# Shaping a minibinder against a G39P domain

The target is a replicative helicase inhibitor G39P N-terminal domain-containing protein from Bacillaceae.

Target sequence: MTLEQVEQILNTINAAYARFEVTDERMVLWTELLQDMDYEKVNYRLKQHIKNNKFPPSIAEISVYEAPKNEHLEKVKQWEREGAERIEREKNRPKPPNPFA

Starting binder sequence: SEEEKEQRRLALEIIERLRERYNKLLRELTTERSKKRLKRVFNISVEQHKAKVRSKDISEELAKEVLDRYEKLREEIYKKIKAKQ

Predicted starting complex, target first:
Amino acid sequence: MTLEQVEQILNTINAAYARFEVTDERMVLWTELLQDMDYEKVNYRLKQHIKNNKFPPSIAEISVYEAPKNEHLEKVKQWEREGAERIEREKNRPKPPNPFA
Amino acid sequence: SEEEKEQRRLALEIIERLRERYNKLLRELTTERSKKRLKRVFNISVEQHKAKVRSKDISEELAKEVLDRYEKLREEIYKKIKAKQ
Repeated sequence: MTLEQVEQILNTINAAYARFEVTDERMVLWTELLQDMDYEKVNYRLKQHIKNNKFPPSIAEISVYEAPKNEHLEKVKQWEREGAERIEREKNRPKPPNPFA
Repeated sequence: SEEEKEQRRLALEIIERLRERYNKLLRELTTERSKKRLKRVFNISVEQHKAKVRSKDISEELAKEVLDRYEKLREEIYKKIKAKQ
């Protein structure tokens, strides 16, 4: 899917879940994970999620995976998913207290 | 080690996929506004990729090599963005 299609996905999530902010950081992160996926299938899964859930989706909940053609590509994609999940978790971690405060 | 060779191969492949992605986006540029946006999002992408490398359980030598390659990619893509009319 294109950059504009990913932006549309994120704007749809924000429209349904106001606390889900569309930042440049999130835009970049979600584009890199969704770019190889079919827009119509992801958008369909998003709309089903909105109908049935009160909380915004994770990337995984709307992702559509193709069967991998080789193990190397699958490992590359796994590296990227793990990194993205870590970045999302870090945004939610409490900041350590400043020991000199 | 075999694990470190595999980690290096994966890291280098990710860099190549990132290069391909941004070269494709460069070909799709049409306006000065989209050029400025592409520069901003690419910078964010590089910093996120560097953060992912720093958080991986890999050797300091491999991390330094991969981080340096991300900086070289940043220079390469910035030059292409600047040259785009």

The binder has 85 residues and meets the target with its first two helices. Helix 2 lies against the target's acidic E7, D24 and E25 and its hydrophobic V28. Helix 1 reaches target E32 and Q35, along with a later stretch from H72 to E80.

Nothing here is measured in a lab: both the structures and the verdicts come from computational prediction. Each step changes the parent sequence, meaning the best binder so far, and is judged against it. Only a predicted gain is carried forward.

## The faces of helices 1 and 2

Problem 1. What happens when R17Y, H49R and L62I, one in each helix, are made together?

Solution. The variant underperforms in silico. Binder R17 only brushes the target, and neither Y17 nor either residue at position 62 holds a lasting contact. R49 gains a salt bridge to target E32, while binder E13 leaves target H72 and binder I44 leaves target E25. No single change can be blamed.

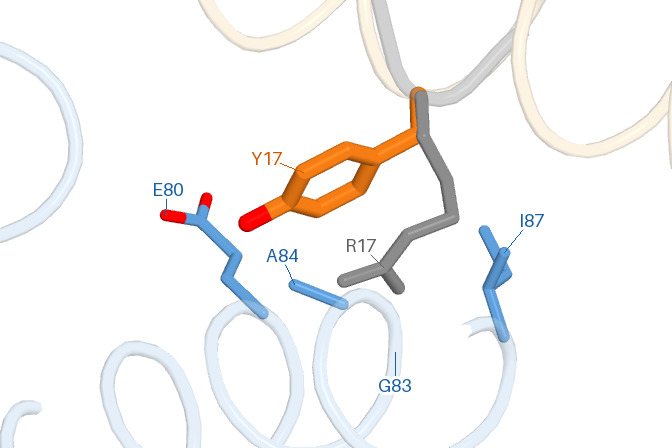
R17Y near target E80, G83, A84 and I87, with the parent overlaid on the new pose, the old side chain gray, the new one orange and target residues blue. Throughout, dashed lines are the polar contacts of just the one model drawn; a bond that most other predictions lack is treated as absent in the text.

Problem 2. Does I44V, in helix 2, make a difference?

Solution. It is predicted to be harmless, with no gain. Valine is one carbon smaller but still rests against target D24, E25 and V28, so either branched side chain seems to cover this patch.

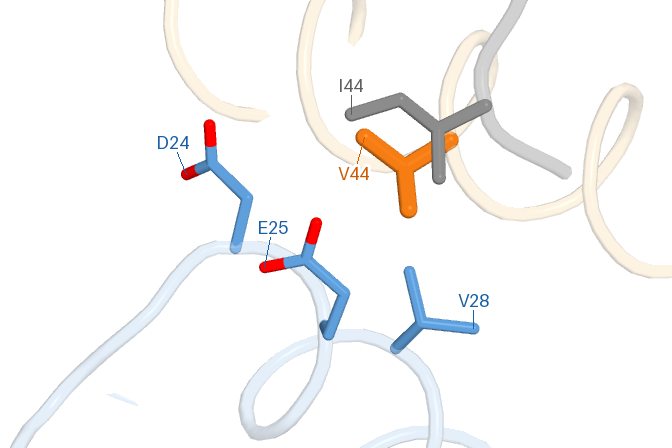
I44V beside target D24, E25 and V28.

Problem 3. How do L10M and R21H in helix 1 fare alongside V41I in helix 2?

Solution. They bring a predicted gain, and all three enter the parent sequence. H21 keeps arginine's hydrogen bond to target Q35, adds one involving the backbone, and leans on target T31 in place of E32. The larger I41 reaches target D24 as well as V28, while M10 keeps target W79 and releases K75. A closer fit at 21 or 41 is plausible, but the credit cannot be divided.

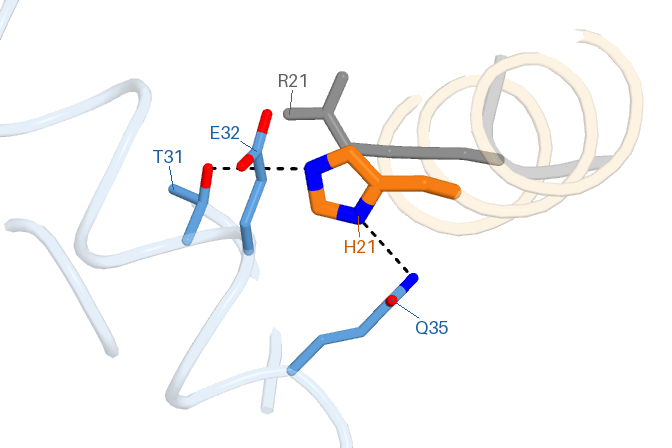
R21H with target T31, E32 and Q35.

Problem 4. What follows from H21Q at that same helix 1 position?

Solution. A predicted loss follows. Glutamine preserves the hydrogen bonds to target Q35 and adds one to the backbone of E32, so local contacts do not explain it. The cost may lie farther off, where binder T30 and S34 lose contacts with target E4, and binder Q7 leaves target W79.

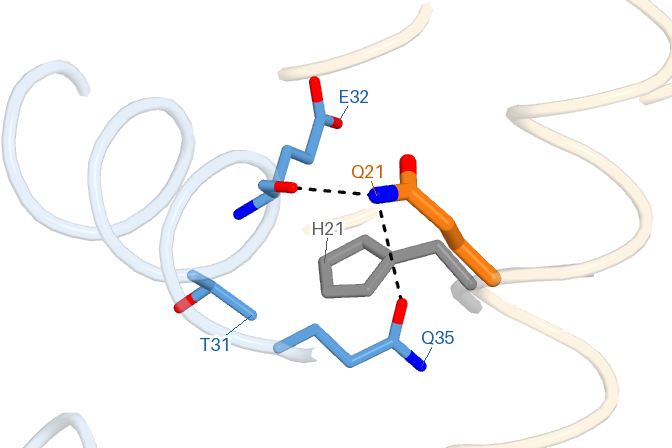
H21Q with target T31, E32 and Q35.

Problem 5. What does reversing a charge with E28K, at the end of helix 1, do?

Solution. It is predicted to be harmful. Both side chains touch target T2, but nearby binder T30 loses its hydrogen bonds to target E4. Lysine may unsettle the way the adjoining loop sits on the target.

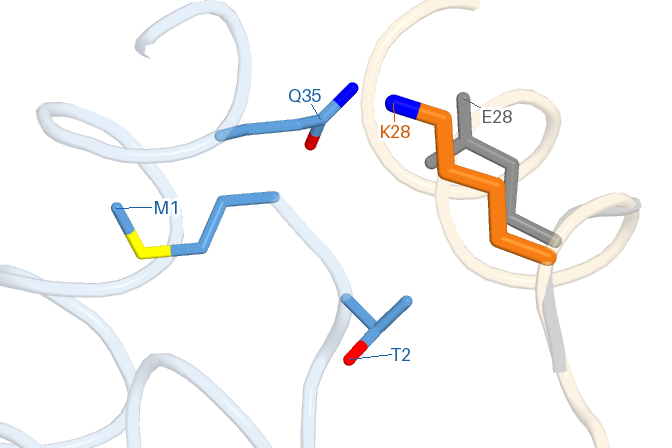
E28K near target M1, T2 and Q35, with the parent overlaid on the new pose.

Problem 6. How does H49R, in helix 2, behave on its own?

Solution. It outperforms the parent sequence in silico and is kept. Histidine hydrogen-bonds to target E80, whereas the longer, positively charged arginine forms salt bridges with both target E32 and E80. This suggests that the loss in step 1 comes from the accompanying changes or the different background.

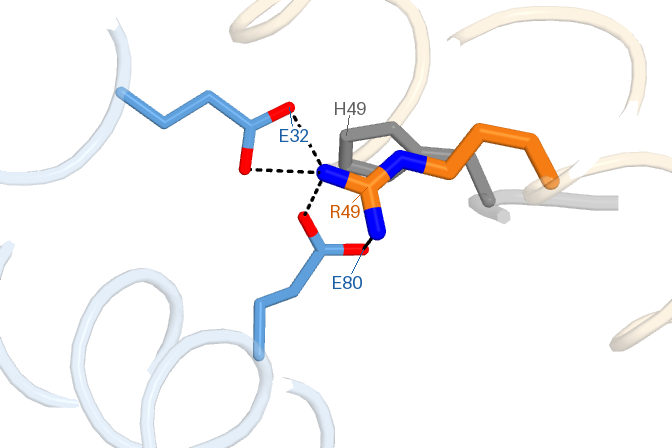
H49R with target E32 and E80.

Problem 7. And K52R, one turn farther along helix 2?

Solution. This change is predicted to be neutral. Lysine only grazes target E80, and arginine finds no regular partner, so there appears to be little interaction at stake.

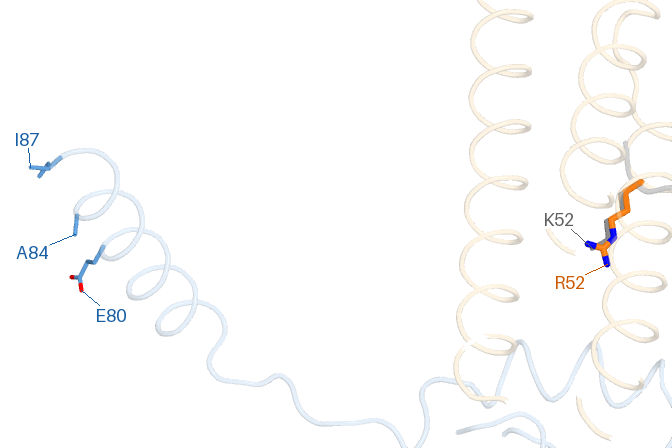
K52R near target E80, A84 and I87.

Problem 8. What comes of combining K24S in helix 1 with R40Y and R49Y in helix 2?

Solution. The result is a large predicted loss, and the binder can no longer be placed reliably. In the parent sequence, R40 forms a salt bridge with target D24, R49 pairs with target E32 and E80, and K24 merely skims target M1 and Q35. Removing three positive charges from a binder facing so many acids is a likely cause, though their shares are unknown.

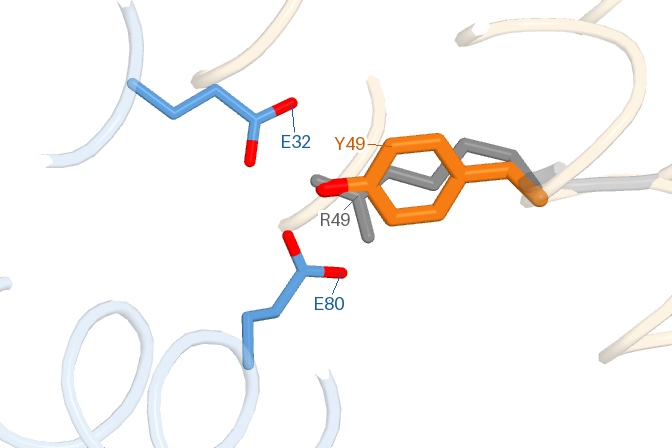
R49Y laid onto the parent's pose, near target E32 and E80.

## Around the target's first two helices

Problem 9. How does S34N, early in helix 2, compare with the parent sequence?

Solution. It underperforms in silico. Asparagine keeps serine's hydrogen bond to target E4 and also touches L3, while binder R37 stops packing against target E7. The extra bulk may disturb its neighbors, but the contacts give no clear explanation.

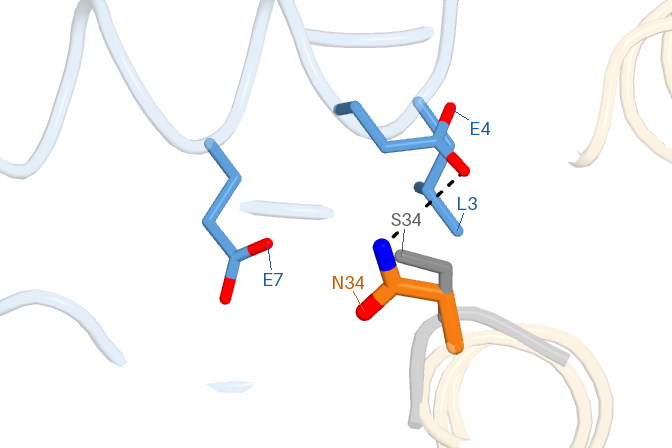
S34N with target L3, E4 and E7.

Problem 10. What is the effect of E13D and E28N in helix 1, plus I44M in helix 2?

Solution. Together they are predicted to be harmful. D13 gains a hydrogen bond to target H72, N28 still meets target T2, and M44 still covers target D24, E25 and V28. These contacts do not account for the loss, and they show that an added hydrogen bond need not improve a design.

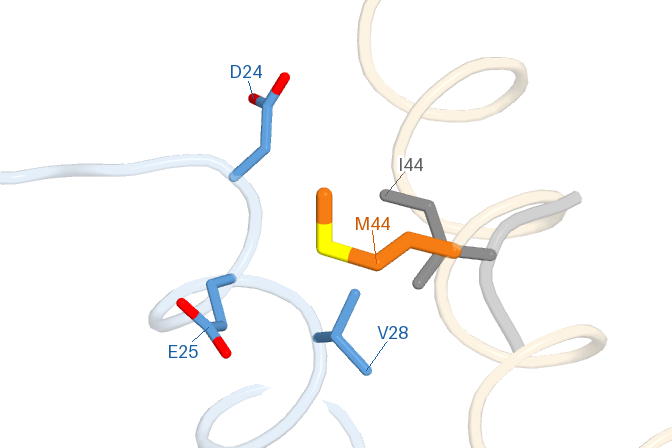
I44M beside target D24, E25 and V28.

Problem 11. Does L29M, in the loop between helices 1 and 2, matter?

Solution. The prediction is essentially unchanged. Leucine rests on target L3, whereas methionine only brushes E4, and binder T30, S34 and R37 shed some contact with target E4 and E7. This corner appears to tolerate some loosening, which also makes the lost R37 packing a weak explanation for step 9.

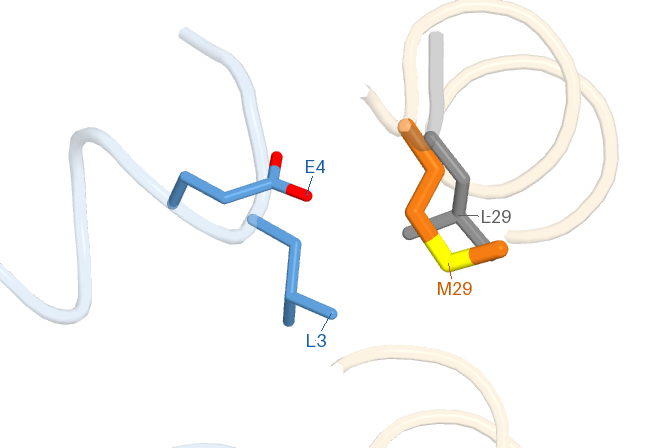
L29M with target L3 and E4.

## The end of helix 2 and its surroundings

Problem 12. What happens when K52G removes a side chain from helix 2?

Solution. It gives a predicted loss. Lysine's contact with target E80 is marginal, and arginine gives it up harmlessly, so glycine's tendency to destabilize helices is the likelier cause. Binder R17 also ends up near target K77, where like charges may repel.

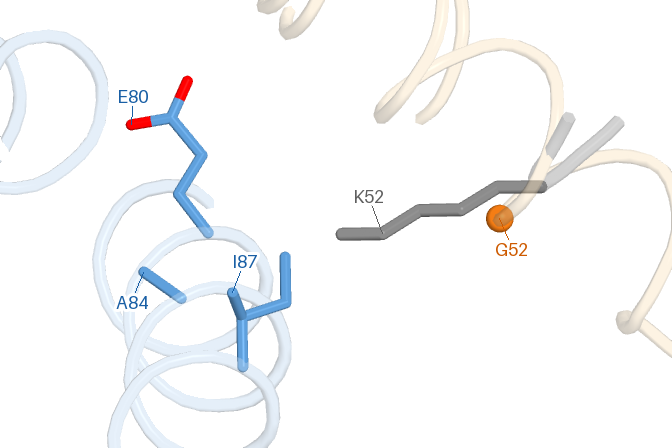
K52G near target E80, A84 and I87.

Problem 13. How does K56L, in the loop after helix 2, fare?

Solution. It is predicted to be helpful and joins the parent sequence. Lysine hardly reaches target W79, but leucine settles against P99 and F100 in the target's C-terminal tail. The pose shifts: binder Q7 meets target F100, and binder M10 gains packing and a backbone hydrogen bond with target N98. Covering the tail's nonpolar rings seems to outweigh losing the contact of binder I14 with target W79 and the salt bridge of binder R49 with target E32.

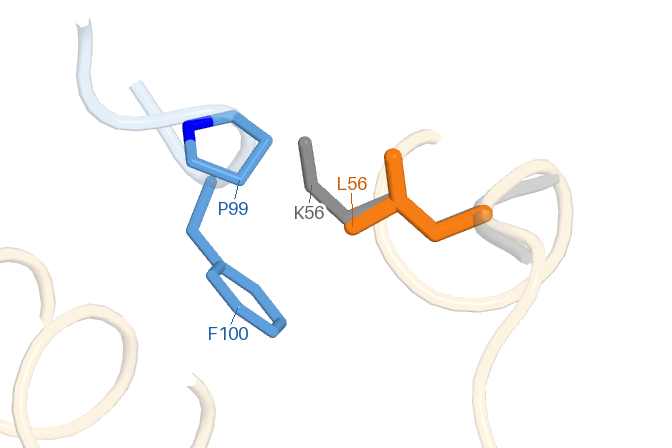
K56L with target P99 and F100, the parent overlaid on the new pose.

Problem 14. What do M10S in helix 1, R33Y in helix 2 and I58H in the following loop do together?

Solution. They underperform badly in silico. M10 lies against target N98, P99 and F100, and I58 against F100, but neither of the more polar replacements stays in contact. The pose moves, and binder Q7, A11 and I14 also lose tail contacts. Meanwhile, Y33 trades a salt bridge with target E7 for a hydrogen bond. Dismantling the hydrophobic cradle around F100 probably matters, though the lost charge may contribute.

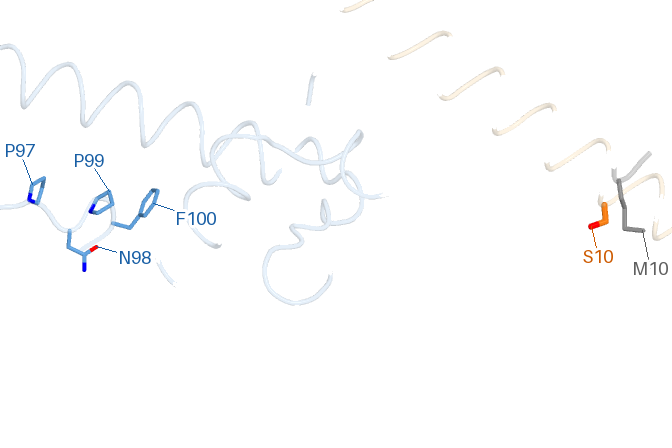
M10S near target P97, N98, P99 and F100.

## The first loop and the body of helix 2

Problem 15. What about L29I, back in the first loop?

Solution. It is predicted to be harmless and is not adopted. Isoleucine sits on target L3 as leucine does, so the position of the branch seems unimportant. Binder R49 loses a hydrogen bond to the backbone of target A101 without evident cost.

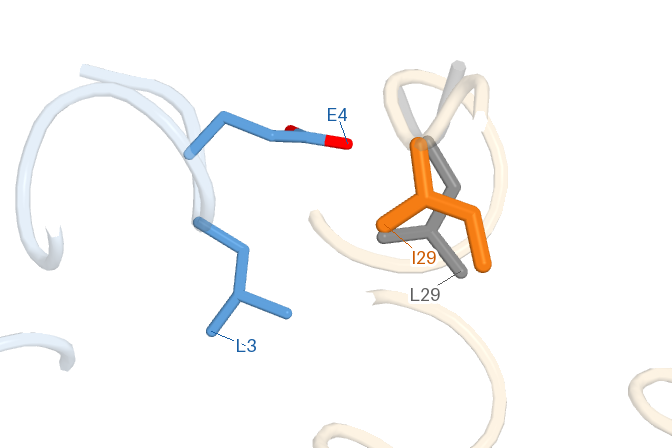
L29I with target L3 and E4.

Problem 16. Does S45A, midway along helix 2, alter the prediction?

Solution. The two designs come out about even. Serine lightly touches target V28 and E32, and alanine still grazes V28, suggesting that the hydroxyl contributes little.

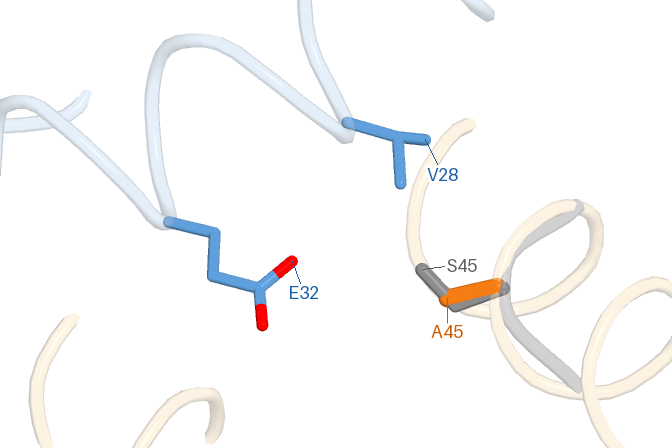
S45A near target V28 and E32.

Problem 17. How does helix 2 respond to S34A, R40Q and I44V at once?

Solution. The combination is predicted to be very harmful, leaving no dependable model of the complex. Alanine lacks the hydroxyl that S34 offers target E4, and glutamine lacks the charge that pairs R40 with target D24. Since I44V alone is harmless in an earlier parent sequence, suspicion falls on the other two changes.

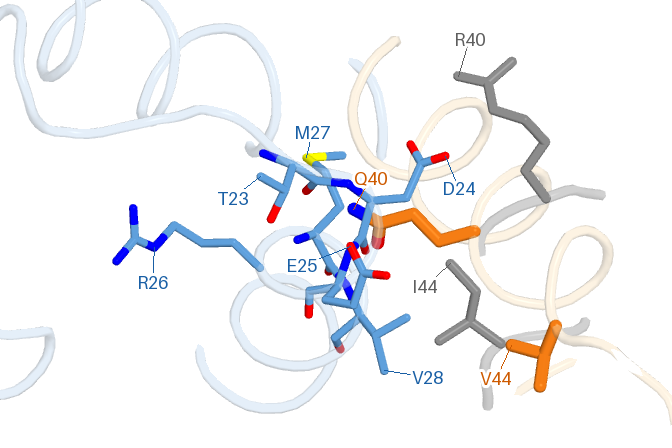
I44V and R40Q laid onto the parent's pose, beside target T23 through V28.

Problem 18. What does R40W, in helix 2, do by itself?

Solution. It causes a large predicted loss, and the binder's placement becomes uncertain. Tryptophan is bulky and neutral and cannot reproduce arginine's salt bridge to target D24. The tyrosine and glutamine variants, although they carry other changes, fit the same inference: this position needs its positive charge.

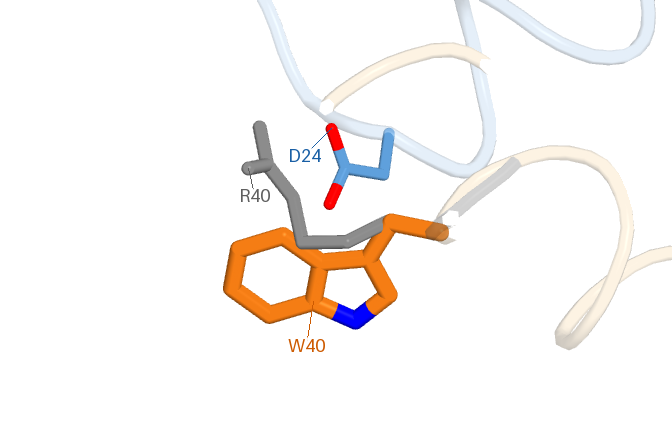
R40W laid onto the parent's pose, beside target D24.

## The whole interface

The best design is the one from step 13. It carries L10M, R21H, V41I, H49R and K56L, far outperforms the start in silico, and has a confidently predicted interface.

Final binder sequence: SEEEKEQRRMALEIIERLREHYNKLLRELTTERSKKRLKRIFNISVEQRKAKVRSLDISEELAKEVLDRYEKLREEIYKKIKAKQ

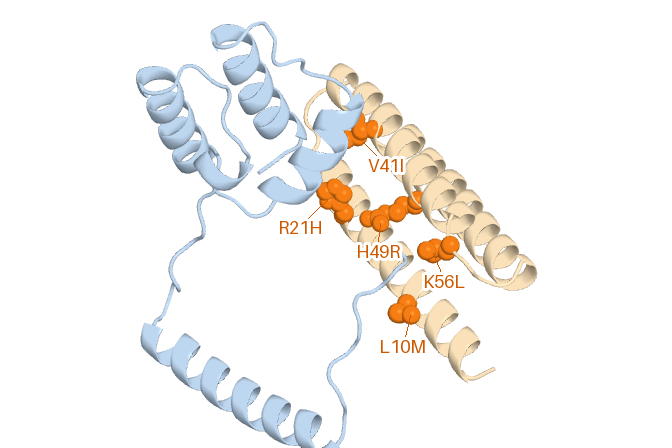
The final complex, with the target pale blue, the binder pale orange and side chains that differ from the start as orange spheres.

The predictions favor positive side chains facing the target's acids. Binder R40, opposite target D24, is the clearest case, joined by R33 and R37 at target E7. Arginine is also favored at binder position 49, where it ends up hydrogen-bonding to the backbone of target F100 and A101.

They also favor hydrophobic packing: binder M10, I14, V53, L56 and I58 around target F100, and binder I41 and I44 over target V28. Among polar contacts, they prefer binder H21 to glutamine at target Q35, binder S34 to asparagine at target E4, and binder E28 to lysine at target T2.

Conservative swaps look tolerable at binder positions 29, 44, 45 and 52. The predictions argue against neutral replacements for R40, polar residues in the cradle around the target's tail, and glycine at position 52 of helix 2.